# Side-chain replacements in a nanobody directed at ribosomal protein bS20

The binder covered a mainly helical surface of bS20, a protein of the bacterial small ribosomal subunit. This surface combined a hydrophobic patch, an acidic helix end with its adjoining loop, and an exposed arginine. All structures and binding changes described here were estimated by computer, and none was measured.

Target sequence: MAHSKSAKKRIRQNEKRRLHNKALRSAAKTAIKKVMSAIEEGNLEEAKKLLPYAQKKIDKACKRNVIHKNNGARKKSRLYRLVQSISESKEES

Starting nanobody sequence: QVQLQESGGGLVQAGGSLRLSCAASGSDGIFLREDWDRQAPGKQRELVATIYDRGTTKYADSVKGRFTISRDNAKNTVYLQMNSLKPEDTAVYYCNAIVVYPDLRNNRYWGQGTQVTVSS

The predicted pose of the binder on its target:
Amino acid sequence: MAHSKSAKKRIRQNEKRRLHNKALRSAAKTAIKKVMSAIEEGNLEEAKKLLPYAQKKIDKACKRNVIHKNNGARKKSRLYRLVQSISESKEES
Amino acid sequence: QVQLQESGGGLVQAGGSLRLSCAASGSDGIFLREDWDRQAPGKQRELVATIYDRGTTKYADSVKGRFTISRDNAKNTVYLQMNSLKPEDTAVYYCNAIVVYPDLRNNRYWGQGTQVTVSS
Repeated sequence: MAHSKSAKKRIRQNEKRRLHNKALRSAAKTAIKKVMSAIEEGNLEEAKKLLPYAQKKIDKACKRNVIHKNNGARKKSRLYRLVQSISESKEES
Repeated sequence: QVQLQESGGGLVQAGGSLRLSCAASGSDGIFLREDWDRQAPGKQRELVATIYDRGTTKYADSVKGRFTISRDNAKNTVYLQMNSLKPEDTAVYYCNAIVVYPDLRNNRYWGQGTQVTVSS
């Protein structure tokens, strides 16, 4: 049907939000991948450096409800544990 | 679940060589890091050698140039080639691995250990 000014504005705002949400998900995903890549190469200093950045991106996505809060907390906890495990050469229970 | 099985330990004279094997089974996860540790009687466990998923290796100073860690992905087996063995290398050798799954769950698994005894 014919598009009113209000309907056109709504379509543009929805598209902008969709693109922004995709960017937040992608940024979190990319940051996690960078940490994992550093771990896979044994670059422990780089993994430790990248961890706070990944946590920040996960938090930002959670704050905007792009990633569910519980899922984000789980990802941060597991990623932190991985970096700890690699940094500590000792047994971990 | 993940099981690690060491083999290849034994009694050897100083200056000799042994190759330890650590065979892995029971997991669809990724082995991010695999270690050989050792523990002599009355001493703390120490890290001997490490191999990472992409092949980077690291060694304790006490074994550099004498020990080599390697991996055969087809056999899911990690090896520790030990050359120029010294009585100080006498210990129980343990393999262990950090395994990660697609959802980022992770855990460290240990083998039961294999005795290496180096006589003078």

Residues are numbered sequentially along each chain, without an antibody numbering scheme.

## 1. Positions 103 and 105

In the binder's CDR3, aspartate 103 was changed to alanine and arginine 105 to glutamine. Asp103 had formed a salt bridge and a backbone hydrogen bond with target Arg78, against which Arg105 rested. The pair was predicted to be severely damaging, and the starting design remained the running best. No reliable pose emerged. Losing the salt bridge may have mattered, but the two replacements could not be separated.

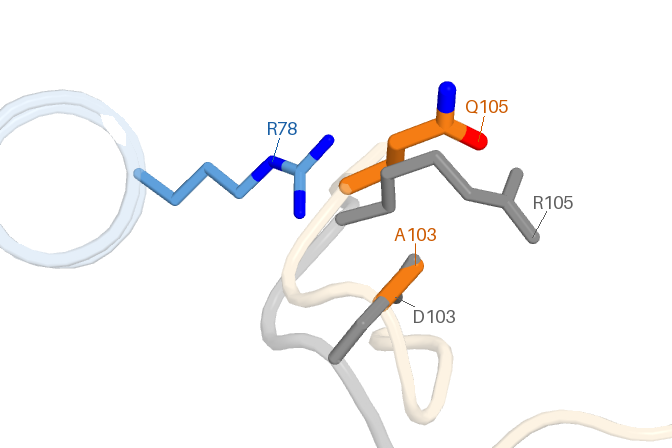
Ala103 and Gln105 overlaid on the earlier pose near Arg78, with old side chains gray, new ones orange and target residues blue. These views use one predicted model apiece and draw its polar contacts as dashes; the description keeps to bonds found in a majority of the models.

## 2. Positions 56 and 106

Threonine 56 to asparagine, in CDR2, was combined with asparagine 106 to aspartate, in CDR3. Thr56 had hydrogen-bonded to the backbone of target Glu41, while Asn106 bonded to that of Arg78 and touched Leu82. The predicted effect was strongly negative, and the variant could not be placed with confidence. Aspartate lacks asparagine's side-chain hydrogen-bond donor, which offered one possible explanation.

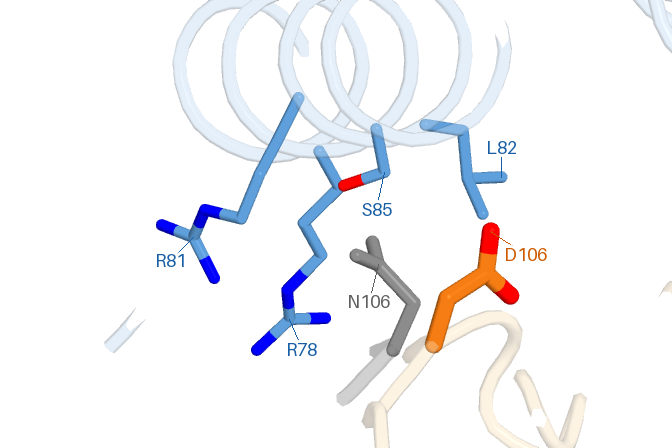
Asp106 overlaid on the earlier pose beside target Arg78, Arg81, Leu82 and Ser85.

## 3. Position 33

Arginine 33, in CDR1, was changed to lysine. The arginine had lain against target Ile86 and hydrogen-bonded to its backbone. This replacement was predicted to be advantageous and entered the running best. Lysine kept the same contacts and charge, so the gain had no evident structural cause.

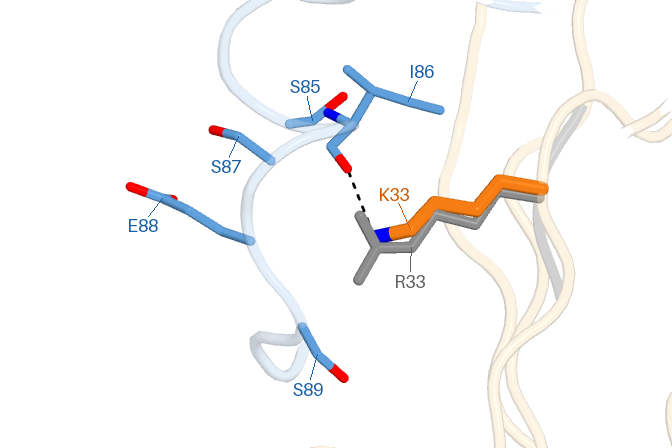
Arginine 33 to lysine, beside target residues Ser85 to Ser89.

## 4. Position 105

Arginine 105, which rested on target Arg78 despite their shared positive charge, was changed to glutamate. The variant was expected to be a much weaker binder and was discarded. Its pose was uncertain. Opposite charges usually attract, but arginines can stack through their flat guanidinium groups, and such packing may have mattered more here.

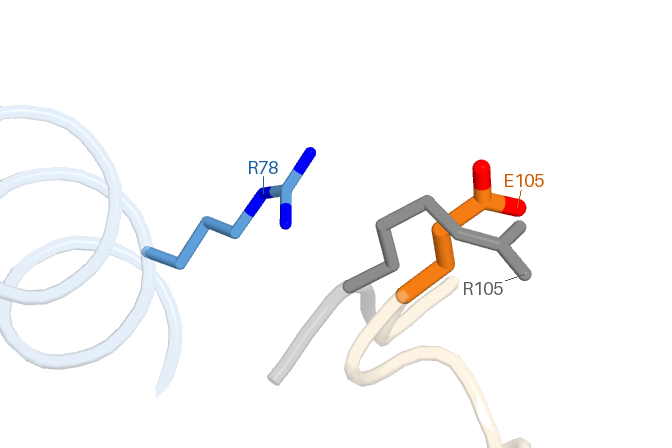
Glu105 overlaid on the earlier pose near target Arg78.

## 5. Positions 53 and 103

Aspartate 53, in CDR2, and aspartate 103 were each changed to tyrosine. Asp53 had sat against the similarly charged target Glu40, sharing a backbone hydrogen bond, and Asp103 had paired with Arg78. The predicted effect was sharply negative. No dependable pose was found, and either the added bulk or the lost salt bridge could have been responsible.

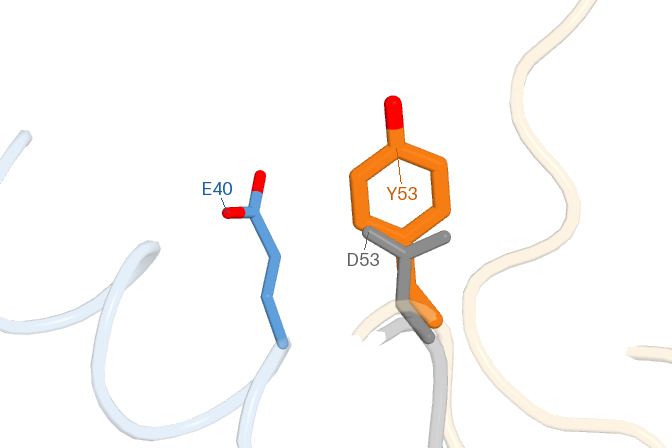
Aspartate 53 to tyrosine, beside target Glu40.

## 6. Positions 32 and 106

Leucine 32 to arginine, in CDR1, accompanied asparagine 106 to leucine. Leu32 had nestled among target Met36, Ile39 and Leu82, while Asn106 contacted Arg78 and Leu82. Together they were predicted to be damaging and were not retained.

Arg32 found no stable partner, and Leu106 touched only Leu82. The binder shifted: its Phe31 moved onto target Ile39, Glu40 and Ile86, while its Val100 and Leu104 left Met36 and Ile32, respectively. The hydrophobic patch plausibly disfavored a charged residue, although Leu106 may have contributed.

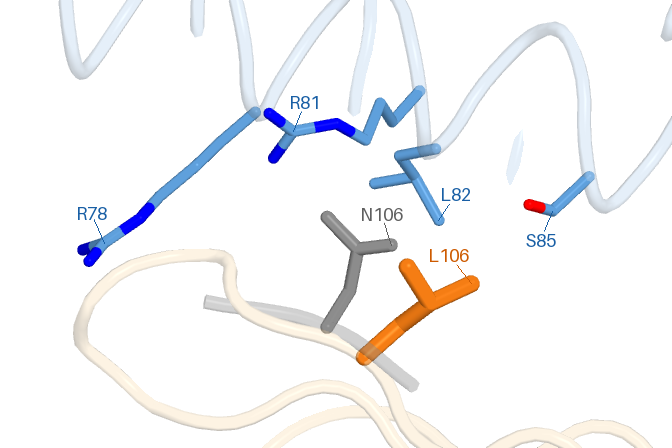
Asparagine 106 to leucine, beside target Arg78, Arg81, Leu82 and Ser85.

## 7. Position 52

Tyrosine 52, a CDR2 residue lying against target Glu41, Gly42 and Leu44, was changed to phenylalanine. This was predicted to be highly damaging, and no credible pose remained. Only a hydroxyl had been removed, and since it had made no identified hydrogen bond, the contacts did not explain the loss.

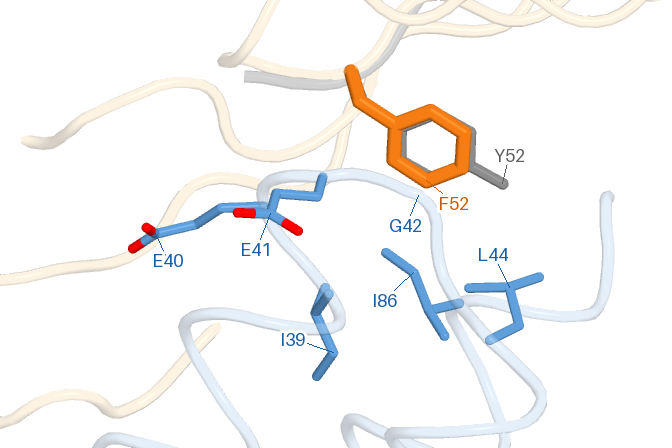
Phe52 overlaid on the earlier pose near target Ile39 to Gly42, Leu44 and Ile86.

## 8. Position 52

The same tyrosine 52, beside the target's Gly42 loop, was next changed to arginine. A far weaker binder was expected, so tyrosine stayed. The pose was again unresolved. Despite the nearby glutamates, the site appeared to prefer tyrosine's particular shape and polarity to a flexible cation.

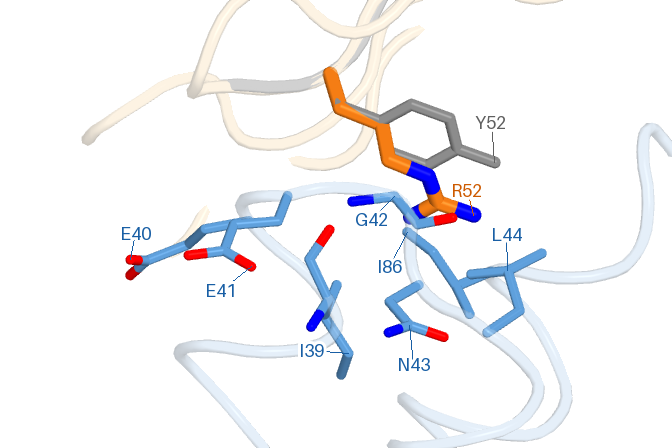
Arg52 overlaid on the earlier pose near target Ile39 to Leu44 and Ile86.

## 9. Positions 107 and 109

In CDR3, asparagine 107 was changed to tyrosine and tyrosine 109 to valine. Neither had contacted the target consistently. The pair was predicted to be tolerated, with essentially no change, and was not adopted. The new side chains likewise made no lasting contact.

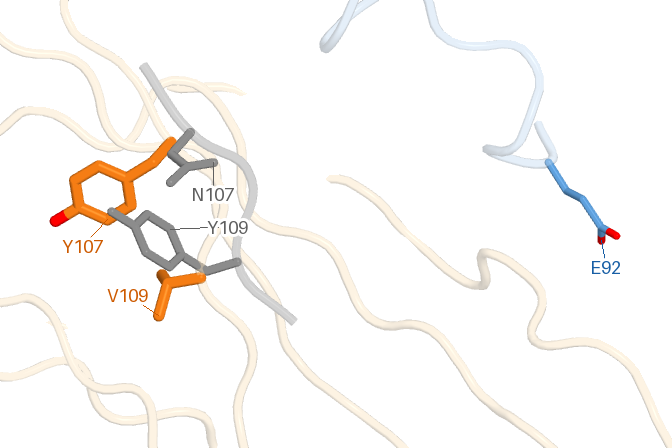
Tyr107 and Val109 with the side chains they replaced, near target Glu92.

## 10. Position 107

Asparagine 107, which lacked a steady target partner, was changed to tryptophan. The predicted effect was strongly negative. Trp107 also stayed off the target, while binder Val100 gained contact with Leu82. These contacts did not account for the decline, though the bulky ring might have disturbed CDR3.

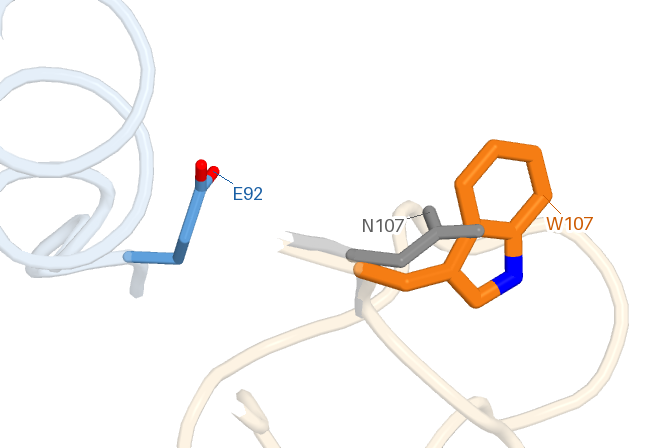
Asparagine 107 to tryptophan, near target Glu92.

## 11. Position 109

Tyrosine 109, also without regular target contact, was changed to phenylalanine. The replacement was predicted to be very damaging and left the pose undetermined. The cause was unclear, especially as valine had been tolerated here alongside Tyr107.

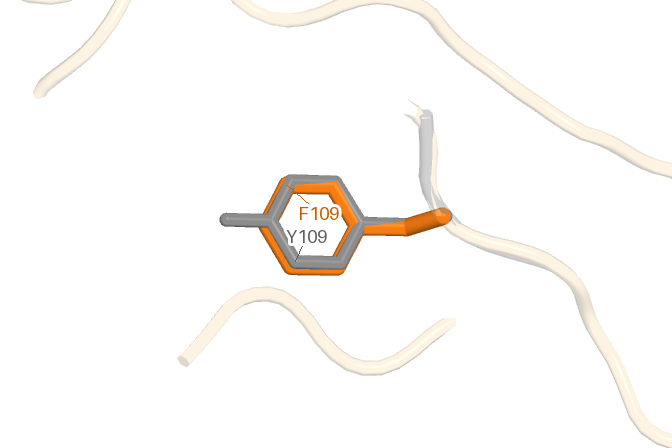
Phe109 overlaid on the earlier pose, with no target residue close enough to draw.

## 12. Position 105

Arginine 105, lying against target Arg78, was changed to lysine. The variant was expected to be a far weaker binder and was set aside. It had no well-defined pose. Since keeping the charge fared as poorly as reversing it, the guanidinium group itself was probably important.

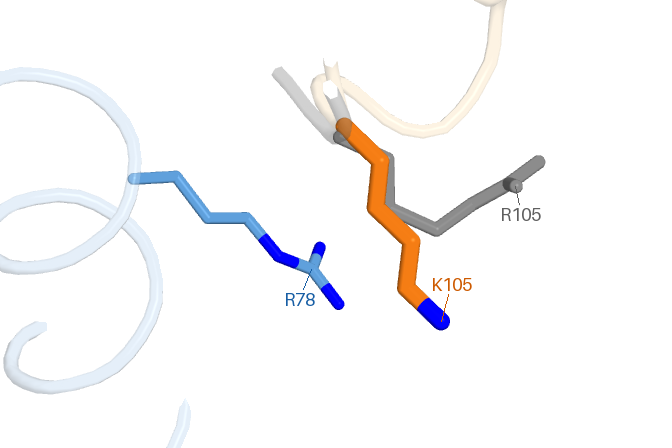
Lys105 overlaid on the earlier pose near target Arg78.

## 13. Position 106

Asparagine 106, which touched target Leu82 and bonded to the Arg78 backbone, was changed to histidine. The predicted effect was positive, and His106 joined Lys33 in the running best.

Histidine gave up the Arg78 bond but lay across Arg81, Leu82 and Ser85, hydrogen-bonding to the serine. Binder Leu32 also reached Ile86. The ring probably suited this partly polar helix face by combining packing with hydrogen bonding, which leucine's side chain could not do.

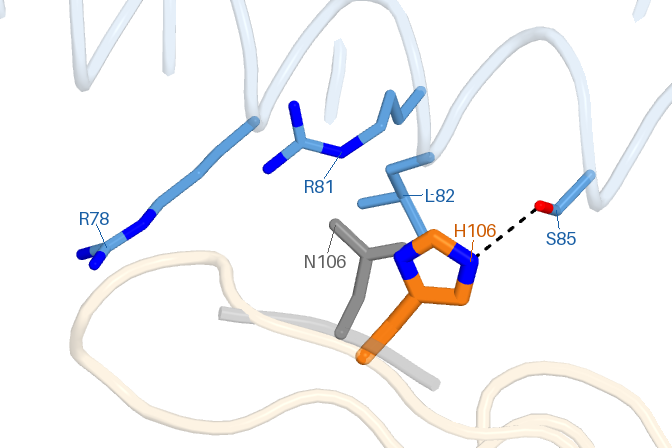
Asparagine 106 to histidine, beside target Arg78, Arg81, Leu82 and Ser85.

## 14. Positions 53 and 108

Aspartate 53 to leucine was paired with arginine 108 to tryptophan, in CDR3. Asp53 had adjoined target Glu40, and Arg108 had hydrogen-bonded to the Ser85 backbone. This variant was expected to be a stronger binder and became the running best.

Leu53 packed against Glu40 without the earlier backbone bond or charge repulsion. Trp108 hydrogen-bonded to Ser85, which binder Ile98 no longer touched. Relief of repulsion was a plausible reason, but neither replacement was tested alone.

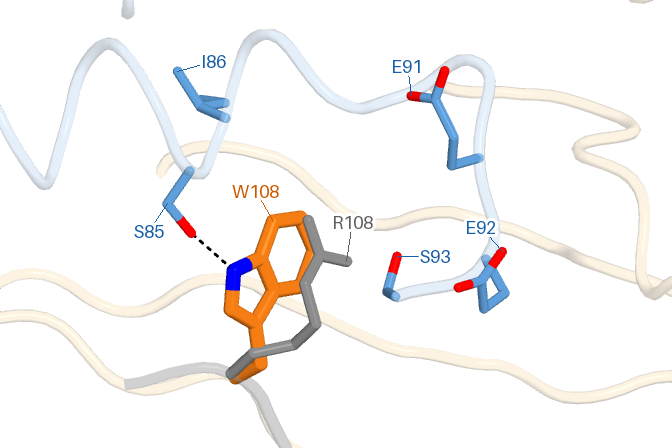
Arginine 108 to tryptophan, near target Ser85, Ile86 and Glu91 to Ser93.

## 15. Positions 53 and 54

Leucine 53 was returned to aspartate, and arginine 54 was changed to histidine. Leu53 had touched target Glu40, and Arg54 had formed salt bridges with Glu40 and Glu41. The combination was predicted to be damaging and was dropped.

Asp53 recovered both its backbone bond and its repulsion. His54 touched the glutamates and hydrogen-bonded to Glu40 but formed no salt bridge. Both replacements made CDR2 less positive, which probably suited this acidic site poorly.

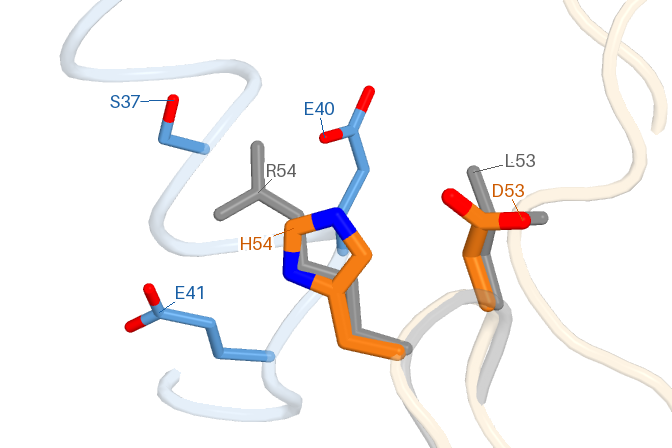
Arginine 54 to histidine and leucine 53 to aspartate, near target Ser37, Glu40 and Glu41.

## 16. Positions 52 and 103

Tyrosine 52 was changed to glutamine and aspartate 103 to tyrosine. Tyr52 had covered target Glu41, Gly42 and Leu44, while Asp103 paired with Arg78. The predicted effect was heavily negative, leaving the running best unchanged.

Gln52 no longer reached Leu44, and Tyr103 kept the backbone bond to Arg78 without the salt bridge. Binder Lys58 lost its bond to Gly42, Val100 moved from Met36 to Leu82, and Leu104 gained Met36. Both replacements may have loosened the interface.

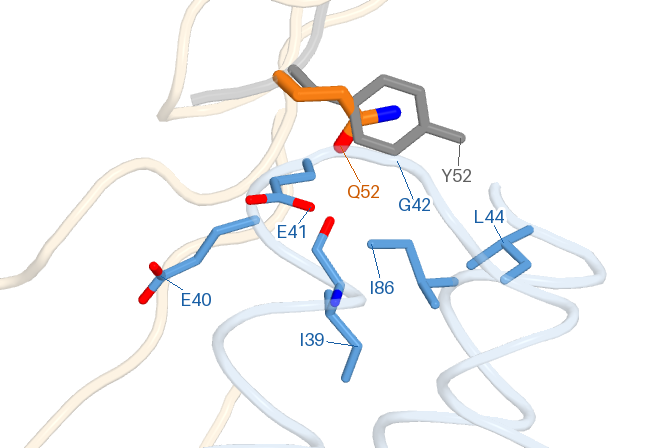
Tyrosine 52 to glutamine, near target Ile39 to Gly42, Leu44 and Ile86.

## 17. The resulting design and the target's preferences

The best design came from trial 14 and carried Lys33, Leu53, His106 and Trp108. With a confidently modelled interface, it was expected to be a much stronger binder than the starting nanobody.

Final sequence: QVQLQESGGGLVQAGGSLRLSCAASGSDGIFLKEDWDRQAPGKQRELVATIYLRGTTKYADSVKGRFTISRDNAKNTVYLQMNSLKPEDTAVYYCNAIVVYPDLRHNWYWGQGTQVTVSS

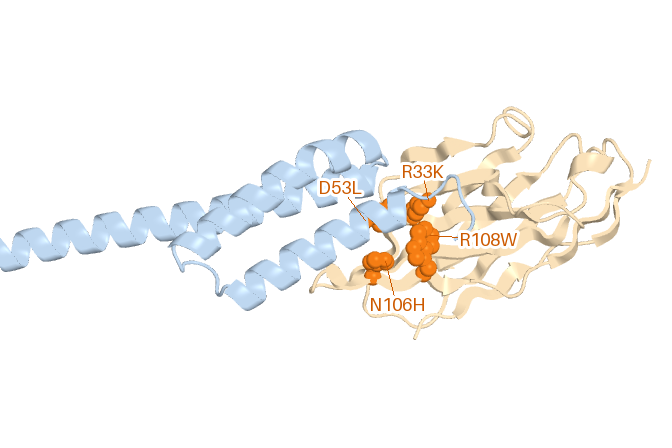
The final complex, with the target pale blue, the binder pale orange and replaced side chains as orange spheres.

The predictions favored hydrophobic side chains over the target patch formed by Ile32, Met36, Ile39, Leu82 and Ile86, supplied by binder Leu32, Ile98, Val100 and Leu104, with Lys33 also against Ile86. At target Glu40, Glu41 and the adjoining loop, they favored Tyr52, an uncharged residue at 53 and a positive Arg54, with Thr56 and Lys58 bonding to the backbone. Target Arg78 was best served by Asp103 and Arg105, and Ser85 by the hydrogen-bonding rings of His106 and Trp108. Support for several of these choices came only from paired replacements or modelled contacts.

The predictions disfavored charge in the hydrophobic patch, added negative charge beside the glutamates, and loss of Asp103, all on the evidence of paired replacements. Even conservative changes to Tyr52 or Arg105 were disfavored, as were Trp107 and Phe109 introduced singly, although neither position steadily touched the target.